# Reading a nanobody interface on a helix-turn-helix protein

A single tryptophan, the only one in its chain, marks the site where a nanobody (VHH) is modelled against an HTH cro/C1-type domain-containing protein from Candidatus Rokubacteria bacterium. The target sequence may be just one domain of that protein.

Target: MGPRMGLTVHYTKGIVAPVDGFQLRRLRTRAGLTQAALAATLGVAPNTVARWERNERTITEPMTRLIRVTVEASNRKRKRD

Starting nanobody: QVQLVESGGGLVQAGDSLRLSCAASGRTSNRDVVGWFRQALGKEREFVAVIYFLIDGTYYTDSVKGRFTISRDNAKNTVYLQMNSLKPEDTAVYYCARSSRPGIEDYSDSGSYAYWGQGTQVTVSS

Here is the predicted structure of the unmutated complex.
Amino acid sequence: MGPRMGLTVHYTKGIVAPVDGFQLRRLRTRAGLTQAALAATLGVAPNTVARWERNERTITEPMTRLIRVTVEASNRKRKRD
Amino acid sequence: QVQLVESGGGLVQAGDSLRLSCAASGRTSNRDVVGWFRQALGKEREFVAVIYFLIDGTYYTDSVKGRFTISRDNAKNTVYLQMNSLKPEDTAVYYCARSSRPGIEDYSDSGSYAYWGQGTQVTVSS
């Protein structure tokens, strides 16, 4: 069993908790989004989400906030249906 | 398909304030990202500040934190840079830059922005 990837959150000066590739995959799939759909919505290259989910790139603070907003918007659409 | 026009530059004394404006015309979106860059004579263009419209997120280079504030007025399709406590080292041509993609990974990279204004000169005398 590897290290616990629990949500340890440090909120200072409006900093949003980081998202690693495993957390990203969970957030995306729970929202019903494909990697391609998320990438298109964020305006990033088609393989960028896949690279993030493989932990080949770090996710910057503004991108973390954009991802969370995007996922939340997708969940709200699904609930209205 | 977006045109950007900066205004508000000028000659001021150290300690003064200025407000720069970046007015956009053409197709714009509430998902846009707008940055301010500056270029001093003989130096490379450097990042100053950015606003992400979708999240209302603002980010600054260290040398201007606490002195500069980026903001926007959606009704006027205008982004502002309020520059307080100006120093001679703030002397530069200031450019606004705009992207229609919300997911700019490196907001400090000028290559991330598709549209640029012509620049406005700010000169701060000691």

Numbering runs sequentially along each chain, with no antibody scheme. Every structure and binding effect here is a computed estimate that experiments would have to confirm.

The tryptophan is the target's Trp52. Its site also includes helical residues such as Thr41, Leu42, Pro62, Arg65 and Leu66, and loop residues such as Gly43 and Arg57. Each round mutates the baseline, the best nanobody so far, and is compared with it.

## Contacts across the three CDRs

Round 1 is p.Arg101Tyr + p.Tyr107Val, both in CDR3. Arg101 hydrogen-bonds to the backbone of target Gly43, and Tyr107 rests on target Pro62. The pair makes for a much worse predicted binder. No reliable complex emerges, and the loss could come from either mutation.

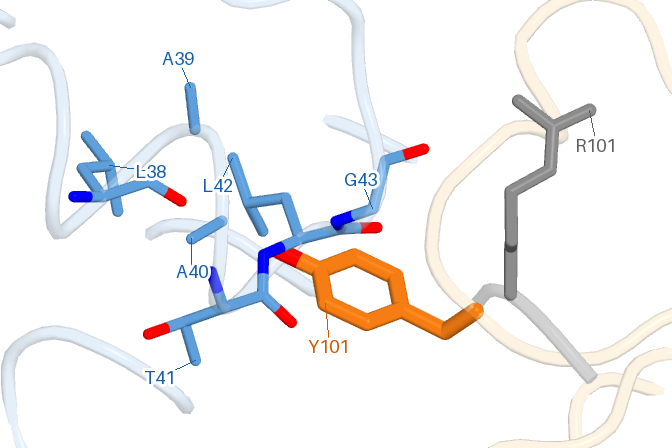
Mutation p.Arg101Tyr on the baseline pose near target Leu42 and Gly43, with the old side chain gray, the new one orange and the target blue. These views use one predicted model apiece and draw its polar contacts as dashes; a bond that most other predictions lack is treated as absent in the text.

Round 2 is p.Leu54Met in CDR2, where the leucine packs against target Leu66. With this mutation, the target is predicted to find the nanobody a far tighter partner. Met54 touches the same residue, and its flexible, unbranched chain may fit that hydrophobic surface better. It joins the baseline.

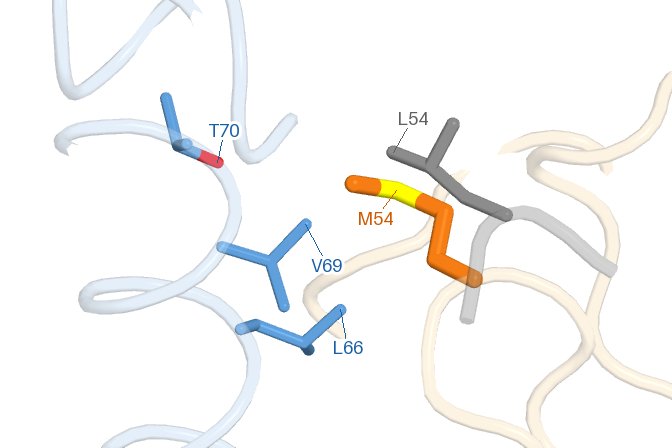
Mutation p.Leu54Met beside target Leu66, Val69 and Thr70.

Round 3 is p.Arg31Lys + p.Gly57Asp. Arg31 in CDR1 hydrogen-bonds to the backbone of target Thr41, while Gly57 in CDR2 only grazes target Arg65. It would seem that the pair leaves predicted affinity much lower. The pose becomes uncertain. Lysine may be a poor stand-in for arginine's longer reach, but the aspartate could equally be responsible.

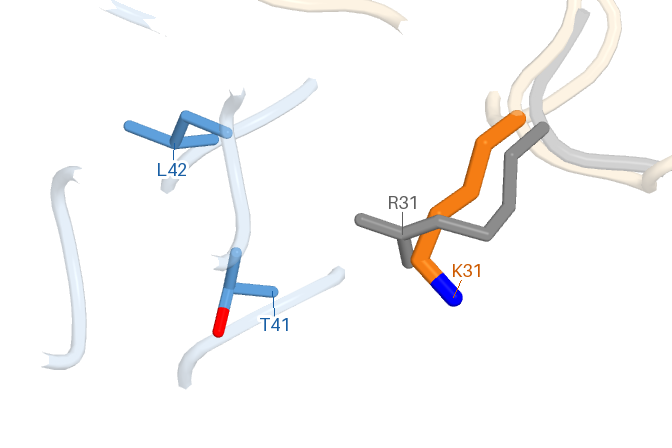
Mutation p.Arg31Lys on the baseline pose, near target Thr41 and Leu42.

Round 4 is p.Gly57Met + p.Ala114Asp. Gly57 brushes target Arg65, and Ala114 in CDR3 has no lasting target contact. Together they make for a far worse binder in the prediction. There is no dependable pose to show which one matters.

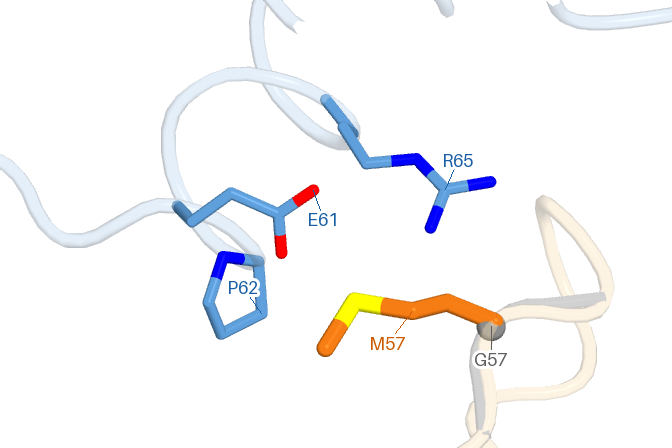
Mutation p.Gly57Met on the baseline pose, near target Glu61, Pro62 and Arg65.

Round 5 is p.Arg31Ser + p.Tyr59Phe. Arg31 bonds to the target's Thr41 backbone. Tyr59 in CDR2 hydrogen-bonds to target Glu61 and Arg65 and lies against Glu61 and Pro62. The target is expected to find this a much looser partner. No convincing complex forms, perhaps because serine is too short, phenylalanine lacks the hydroxyl, or both.

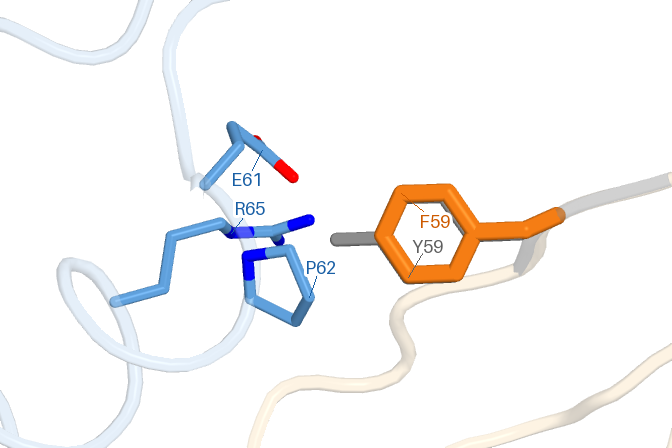
Mutation p.Tyr59Phe on the baseline pose, near target Glu61, Pro62 and Arg65.

## The margins of the interface

Round 6 is p.Ala114Asp alone, at a position that makes no steady contact. It appears to leave computed affinity far lower. The nanobody cannot be placed with confidence. This mutation could therefore account for round 4, although the contacts do not explain why.

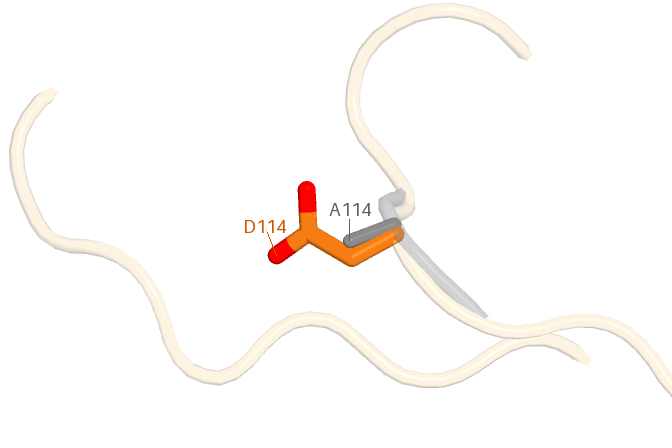
Mutation p.Ala114Asp on the baseline pose, with no target residue close enough to draw.

Round 7 is p.Gly57Met + p.Asp106Glu. Gly57 skims target Arg65, and Asp106 in CDR3 has no regular partner. The pair makes for a better predicted binder. Met57 now packs on Arg65, while Glu106 stays free of steady contacts. The binder's Pro102 gains contact with target Leu66 and its Tyr52 loses it, and the hydrogen bonds from the Ile55 backbone and Tyr59 to Arg65 disappear. Methionine lying along arginine's hydrocarbon stem plausibly helps, but neither mutation is tested alone. Both enter the baseline.

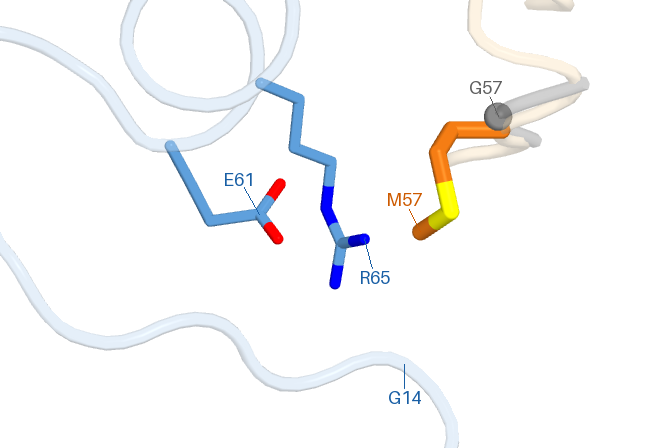
Mutation p.Gly57Met beside target Gly14, Glu61 and Arg65.

## CDR3 and its surroundings

Round 8 is p.Pro102Tyr, replacing a proline that sits against target Leu42 and Leu66. The target is predicted to find this a far looser partner. No trustworthy pose results. Proline's compact ring restrains the backbone, and tyrosine probably supplies neither that shape nor that restraint.

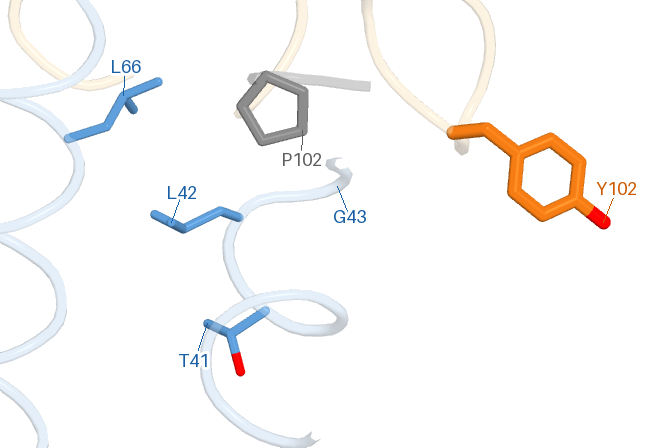
Mutation p.Pro102Tyr on the baseline pose, near target Leu42, Gly43 and Leu66.

Round 9 applies p.Ala114Asp to the updated baseline, where Ala114 still has no steady contact. It would seem to leave predicted affinity much lower. Asp114 also stays off the target. Elsewhere, binder Tyr52 regains target Leu66 and Arg101 loses its bond to target Gly43. Any effect is presumably indirect, perhaps through the shape of CDR3.

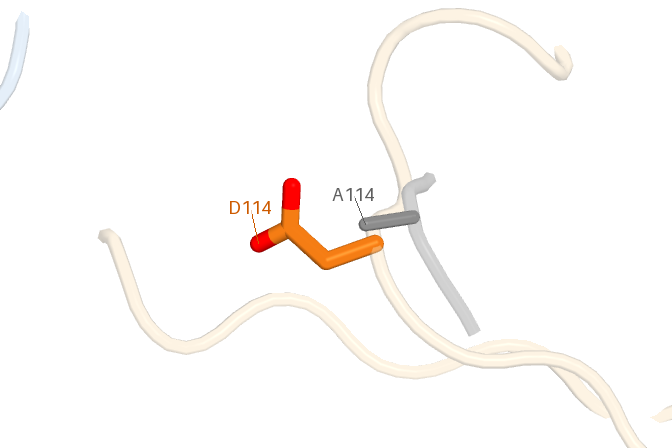
Mutation p.Ala114Asp, with no target residue within drawing range.

Round 10 is p.Gly103Lys. The glycine forms a backbone-to-backbone hydrogen bond with target Leu42. This mutation makes for a much worse modelled binder. The pose is no longer reliable, likely because such a close approach leaves little room for a side chain.

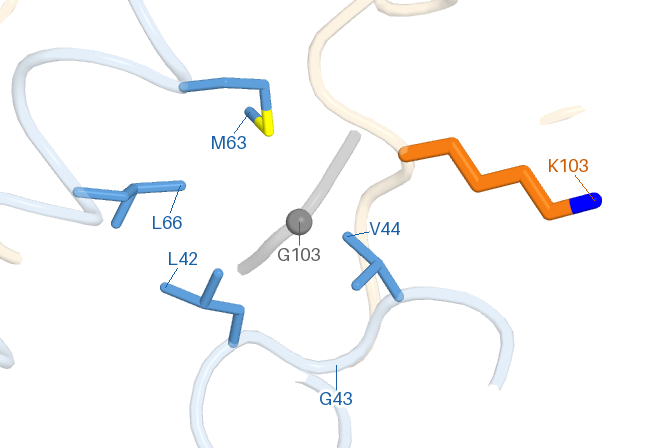
Mutation p.Gly103Lys on the baseline pose, near target Leu42, Val44 and Met63.

Round 11 is p.Ser100Arg + p.Ala114Asp, at two CDR3 positions without steady contacts. The target is expected to find this an essentially unchanged partner. Neither new residue engages it. Arg100 seems to offset the cost of Asp114, possibly by balancing its charge, and the baseline stays as it is.

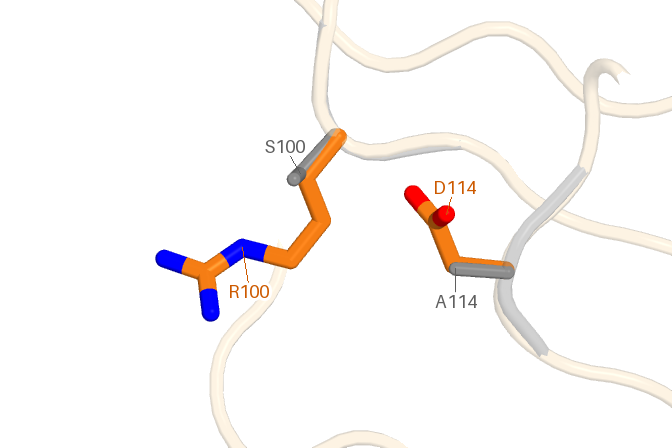
Mutations p.Ser100Arg + p.Ala114Asp, with the old binder laid onto the new pose and no target residue nearby.

## The CDR2 ring on target Pro62

Round 12 is p.Tyr52Val, at the binder tyrosine that packs on target Pro62. It appears to leave computed affinity far lower. No confident placement is found. Aromatic rings stack well on proline, and a short, branched valine probably cannot cover the same surface.

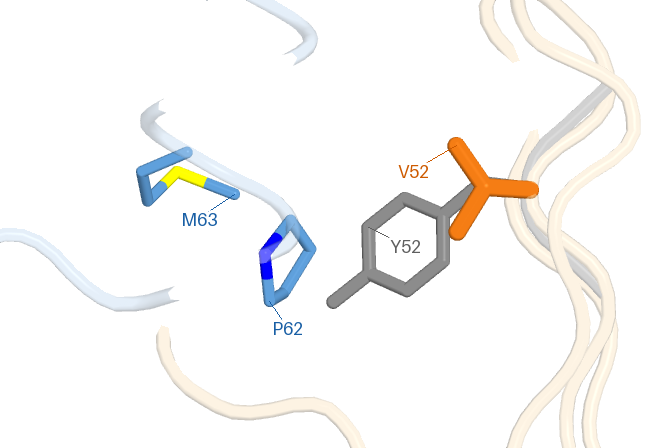
Mutation p.Tyr52Val on the baseline pose, near target Pro62 and Met63.

## Along CDR3 and its neighbours

Round 13 is p.Ser112Asn + p.Ala114Asp, where neither original residue holds a target contact. The pair makes for a binder predicted to be about the same, and is not adopted. Both new residues stay off the target, and Arg101 loses its bond to target Gly43. That loss alone therefore cannot explain round 9. The cost of Asp114 also vanishes here without any added positive charge, so charge balance is an incomplete explanation.

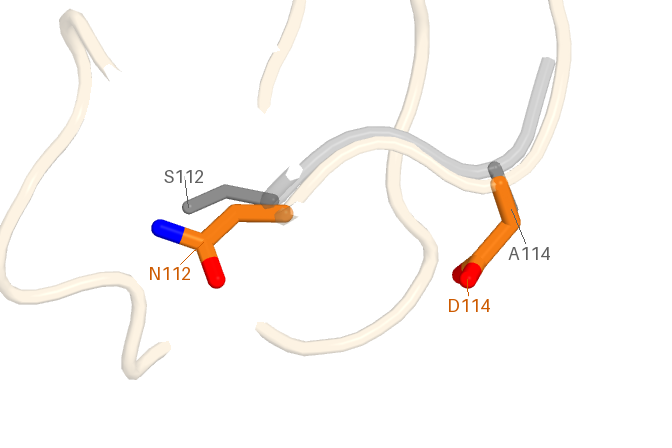
Mutations p.Ser112Asn + p.Ala114Asp, with no target residue near enough to draw.

Round 14 is p.Pro102Leu, at the proline touching target Leu42 and Leu66. The target is predicted to find this a much looser partner. Leu102 keeps only Leu66, which binder Tyr52 also reaches again. Binder Glu105 loses its packing on target Trp52 and Met63. Hydrophobicity alone seems insufficient, and proline may be positioning the rest of the loop.

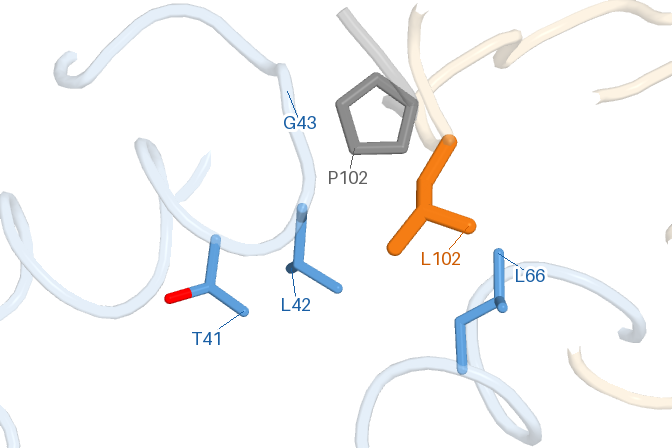
Mutation p.Pro102Leu beside target Leu42, Gly43 and Leu66.

Round 15 is p.Ser100Arg + p.Ser112Asn, replacing two serines with no consistent target contact. They would seem to leave predicted affinity about where it was. Neither replacement gains a contact, so mutations that compensate for Asp114 bring no evident benefit together without it. The baseline is kept.

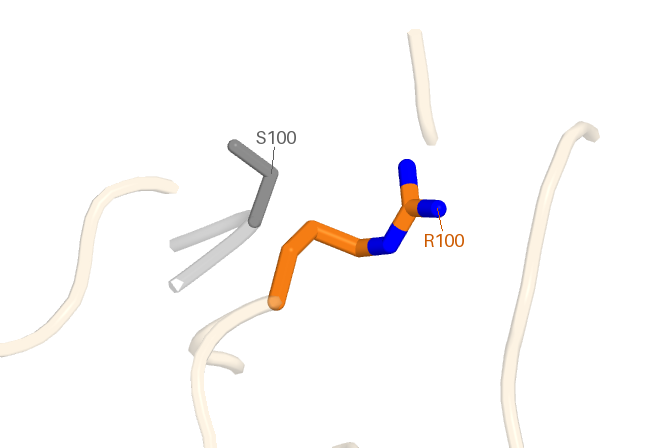
Mutation p.Ser100Arg, with no target residue close enough to show.

Round 16 is p.Gly103Met + p.Glu105Asp. Gly103 bonds to the backbone of target Leu42. Glu105 packs on target Trp52 and Met63 and forms a salt bridge with target Arg57. The pair makes for a far worse predicted binder. The pose shifts, Met103 only grazes Met63, and Asp105 keeps just the salt bridge. Binder Ile104 takes over Trp52 and Met63, while Arg101 lets go of target Gly43. Crowding at 103 would fit round 10, though the shorter acid may also contribute.

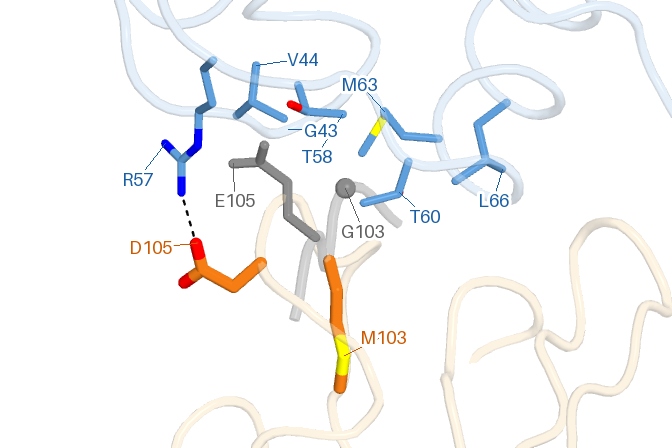
Mutations p.Gly103Met + p.Glu105Asp near target Val44, Arg57 and Met63.

Round 17 is p.Arg101Ile, removing the arginine that bonds to the target's Gly43 backbone. The target is expected to find this a far looser partner. No credible pose remains. An exposed backbone probably suits a long polar side chain better than a branched hydrocarbon.

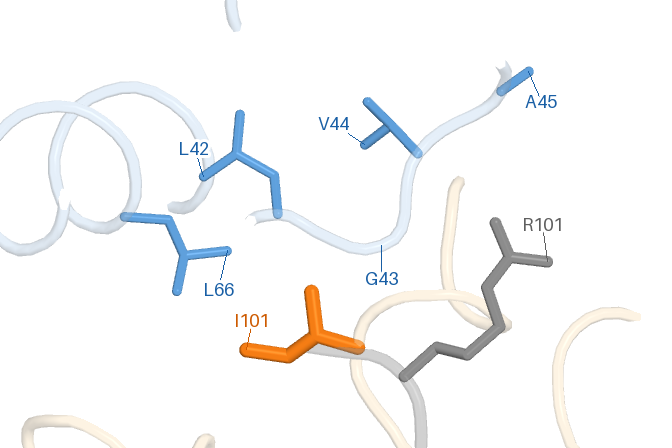
Mutation p.Arg101Ile on the baseline pose, near target Gly43, Val44 and Ala45.

Round 18 is p.Arg101Tyr alone, at the same contact with target Gly43. It appears to leave modelled affinity much lower. The complex is again uncertain, so this mutation could suffice to explain round 1. Since round 13 tolerates losing the hydrogen bond, arginine's charge or flexibility may matter beyond that one bond.

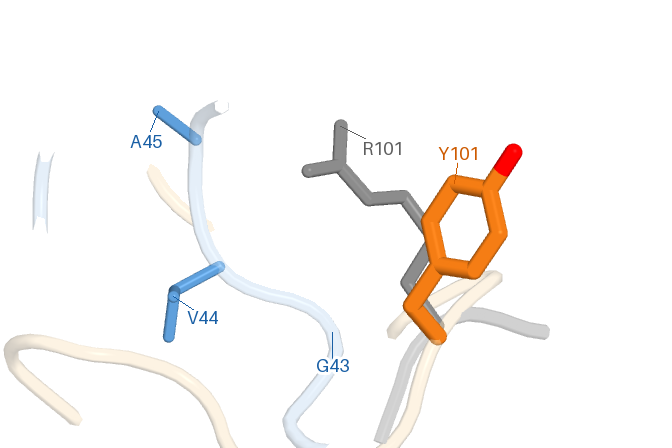
Mutation p.Arg101Tyr beside target Gly43, Val44 and Ala45.

Round 19 is p.Tyr52Phe + p.Pro102Glu. Binder Tyr52 rests on target Pro62, and Pro102 on target Leu42 and Leu66. The pair makes for a much worse binder in the prediction. No dependable pose is obtained. A charge between two leucines is the likelier cause, given the other replacements of Pro102, but the lost tyrosine hydroxyl is not tested separately.

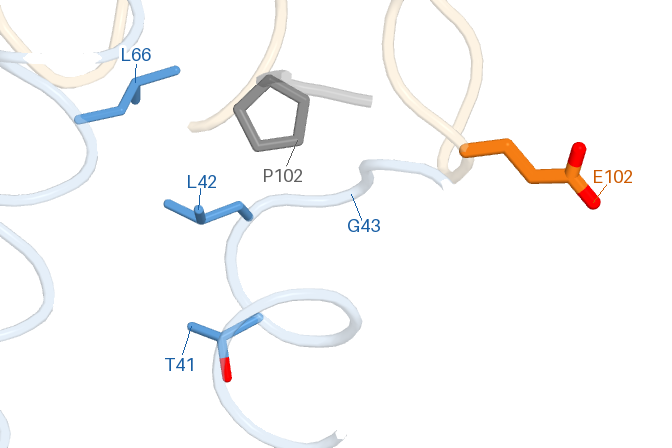
Mutation p.Pro102Glu on the baseline pose, near target Leu42, Gly43 and Leu66.

## The whole interface

The best design is the round 7 baseline, p.Leu54Met + p.Gly57Met + p.Asp106Glu. Its interface is confidently modelled, and it is predicted to bind far better than the starting nanobody.

Final nanobody: QVQLVESGGGLVQAGDSLRLSCAASGRTSNRDVVGWFRQALGKEREFVAVIYFMIDMTYYTDSVKGRFTISRDNAKNTVYLQMNSLKPEDTAVYYCARSSRPGIEEYSDSGSYAYWGQGTQVTVSS

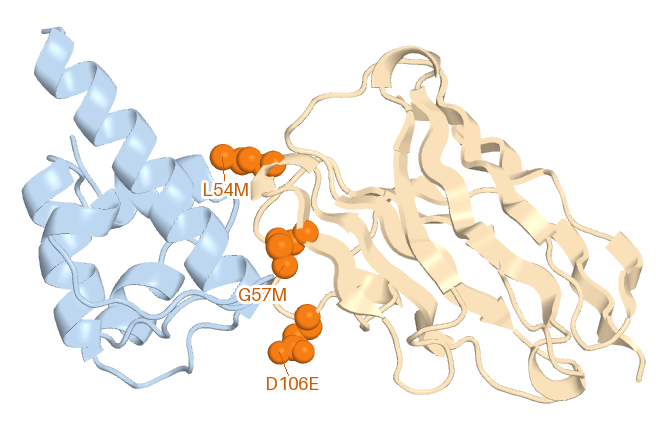
The final complex, with the target pale blue, the binder pale orange and the side chains that differ from the start as orange spheres.

Along the target helix carrying Pro62, Arg65 and Leu66, the predictions favor hydrophobic packing from CDR2. Methionine at binder position 54 gives the clearest gain, with Ile55 alongside. Met57 on target Arg65 is favored in the company of Glu106. Binder Tyr52, Tyr59 and Tyr107 surround target Pro62, though only position 52 is tested alone, and there valine does poorly.

Around target Thr41, Leu42 and Gly43, the predictions favor keeping the binder's long, polar Arg101, compact Pro102 and side-chain-free Gly103. Arg31 and Glu105 are also worth retaining, on the weaker evidence of paired mutations: the first reaches the target backbone, and the second joins packing on target Trp52 to a salt bridge with target Arg57.

The changes to avoid, on these predictions, are isoleucine or tyrosine at binder position 101, replacing the proline at 102, adding bulk at 103, and introducing aspartate at 114 on its own, even though that position makes no steady contact with the target.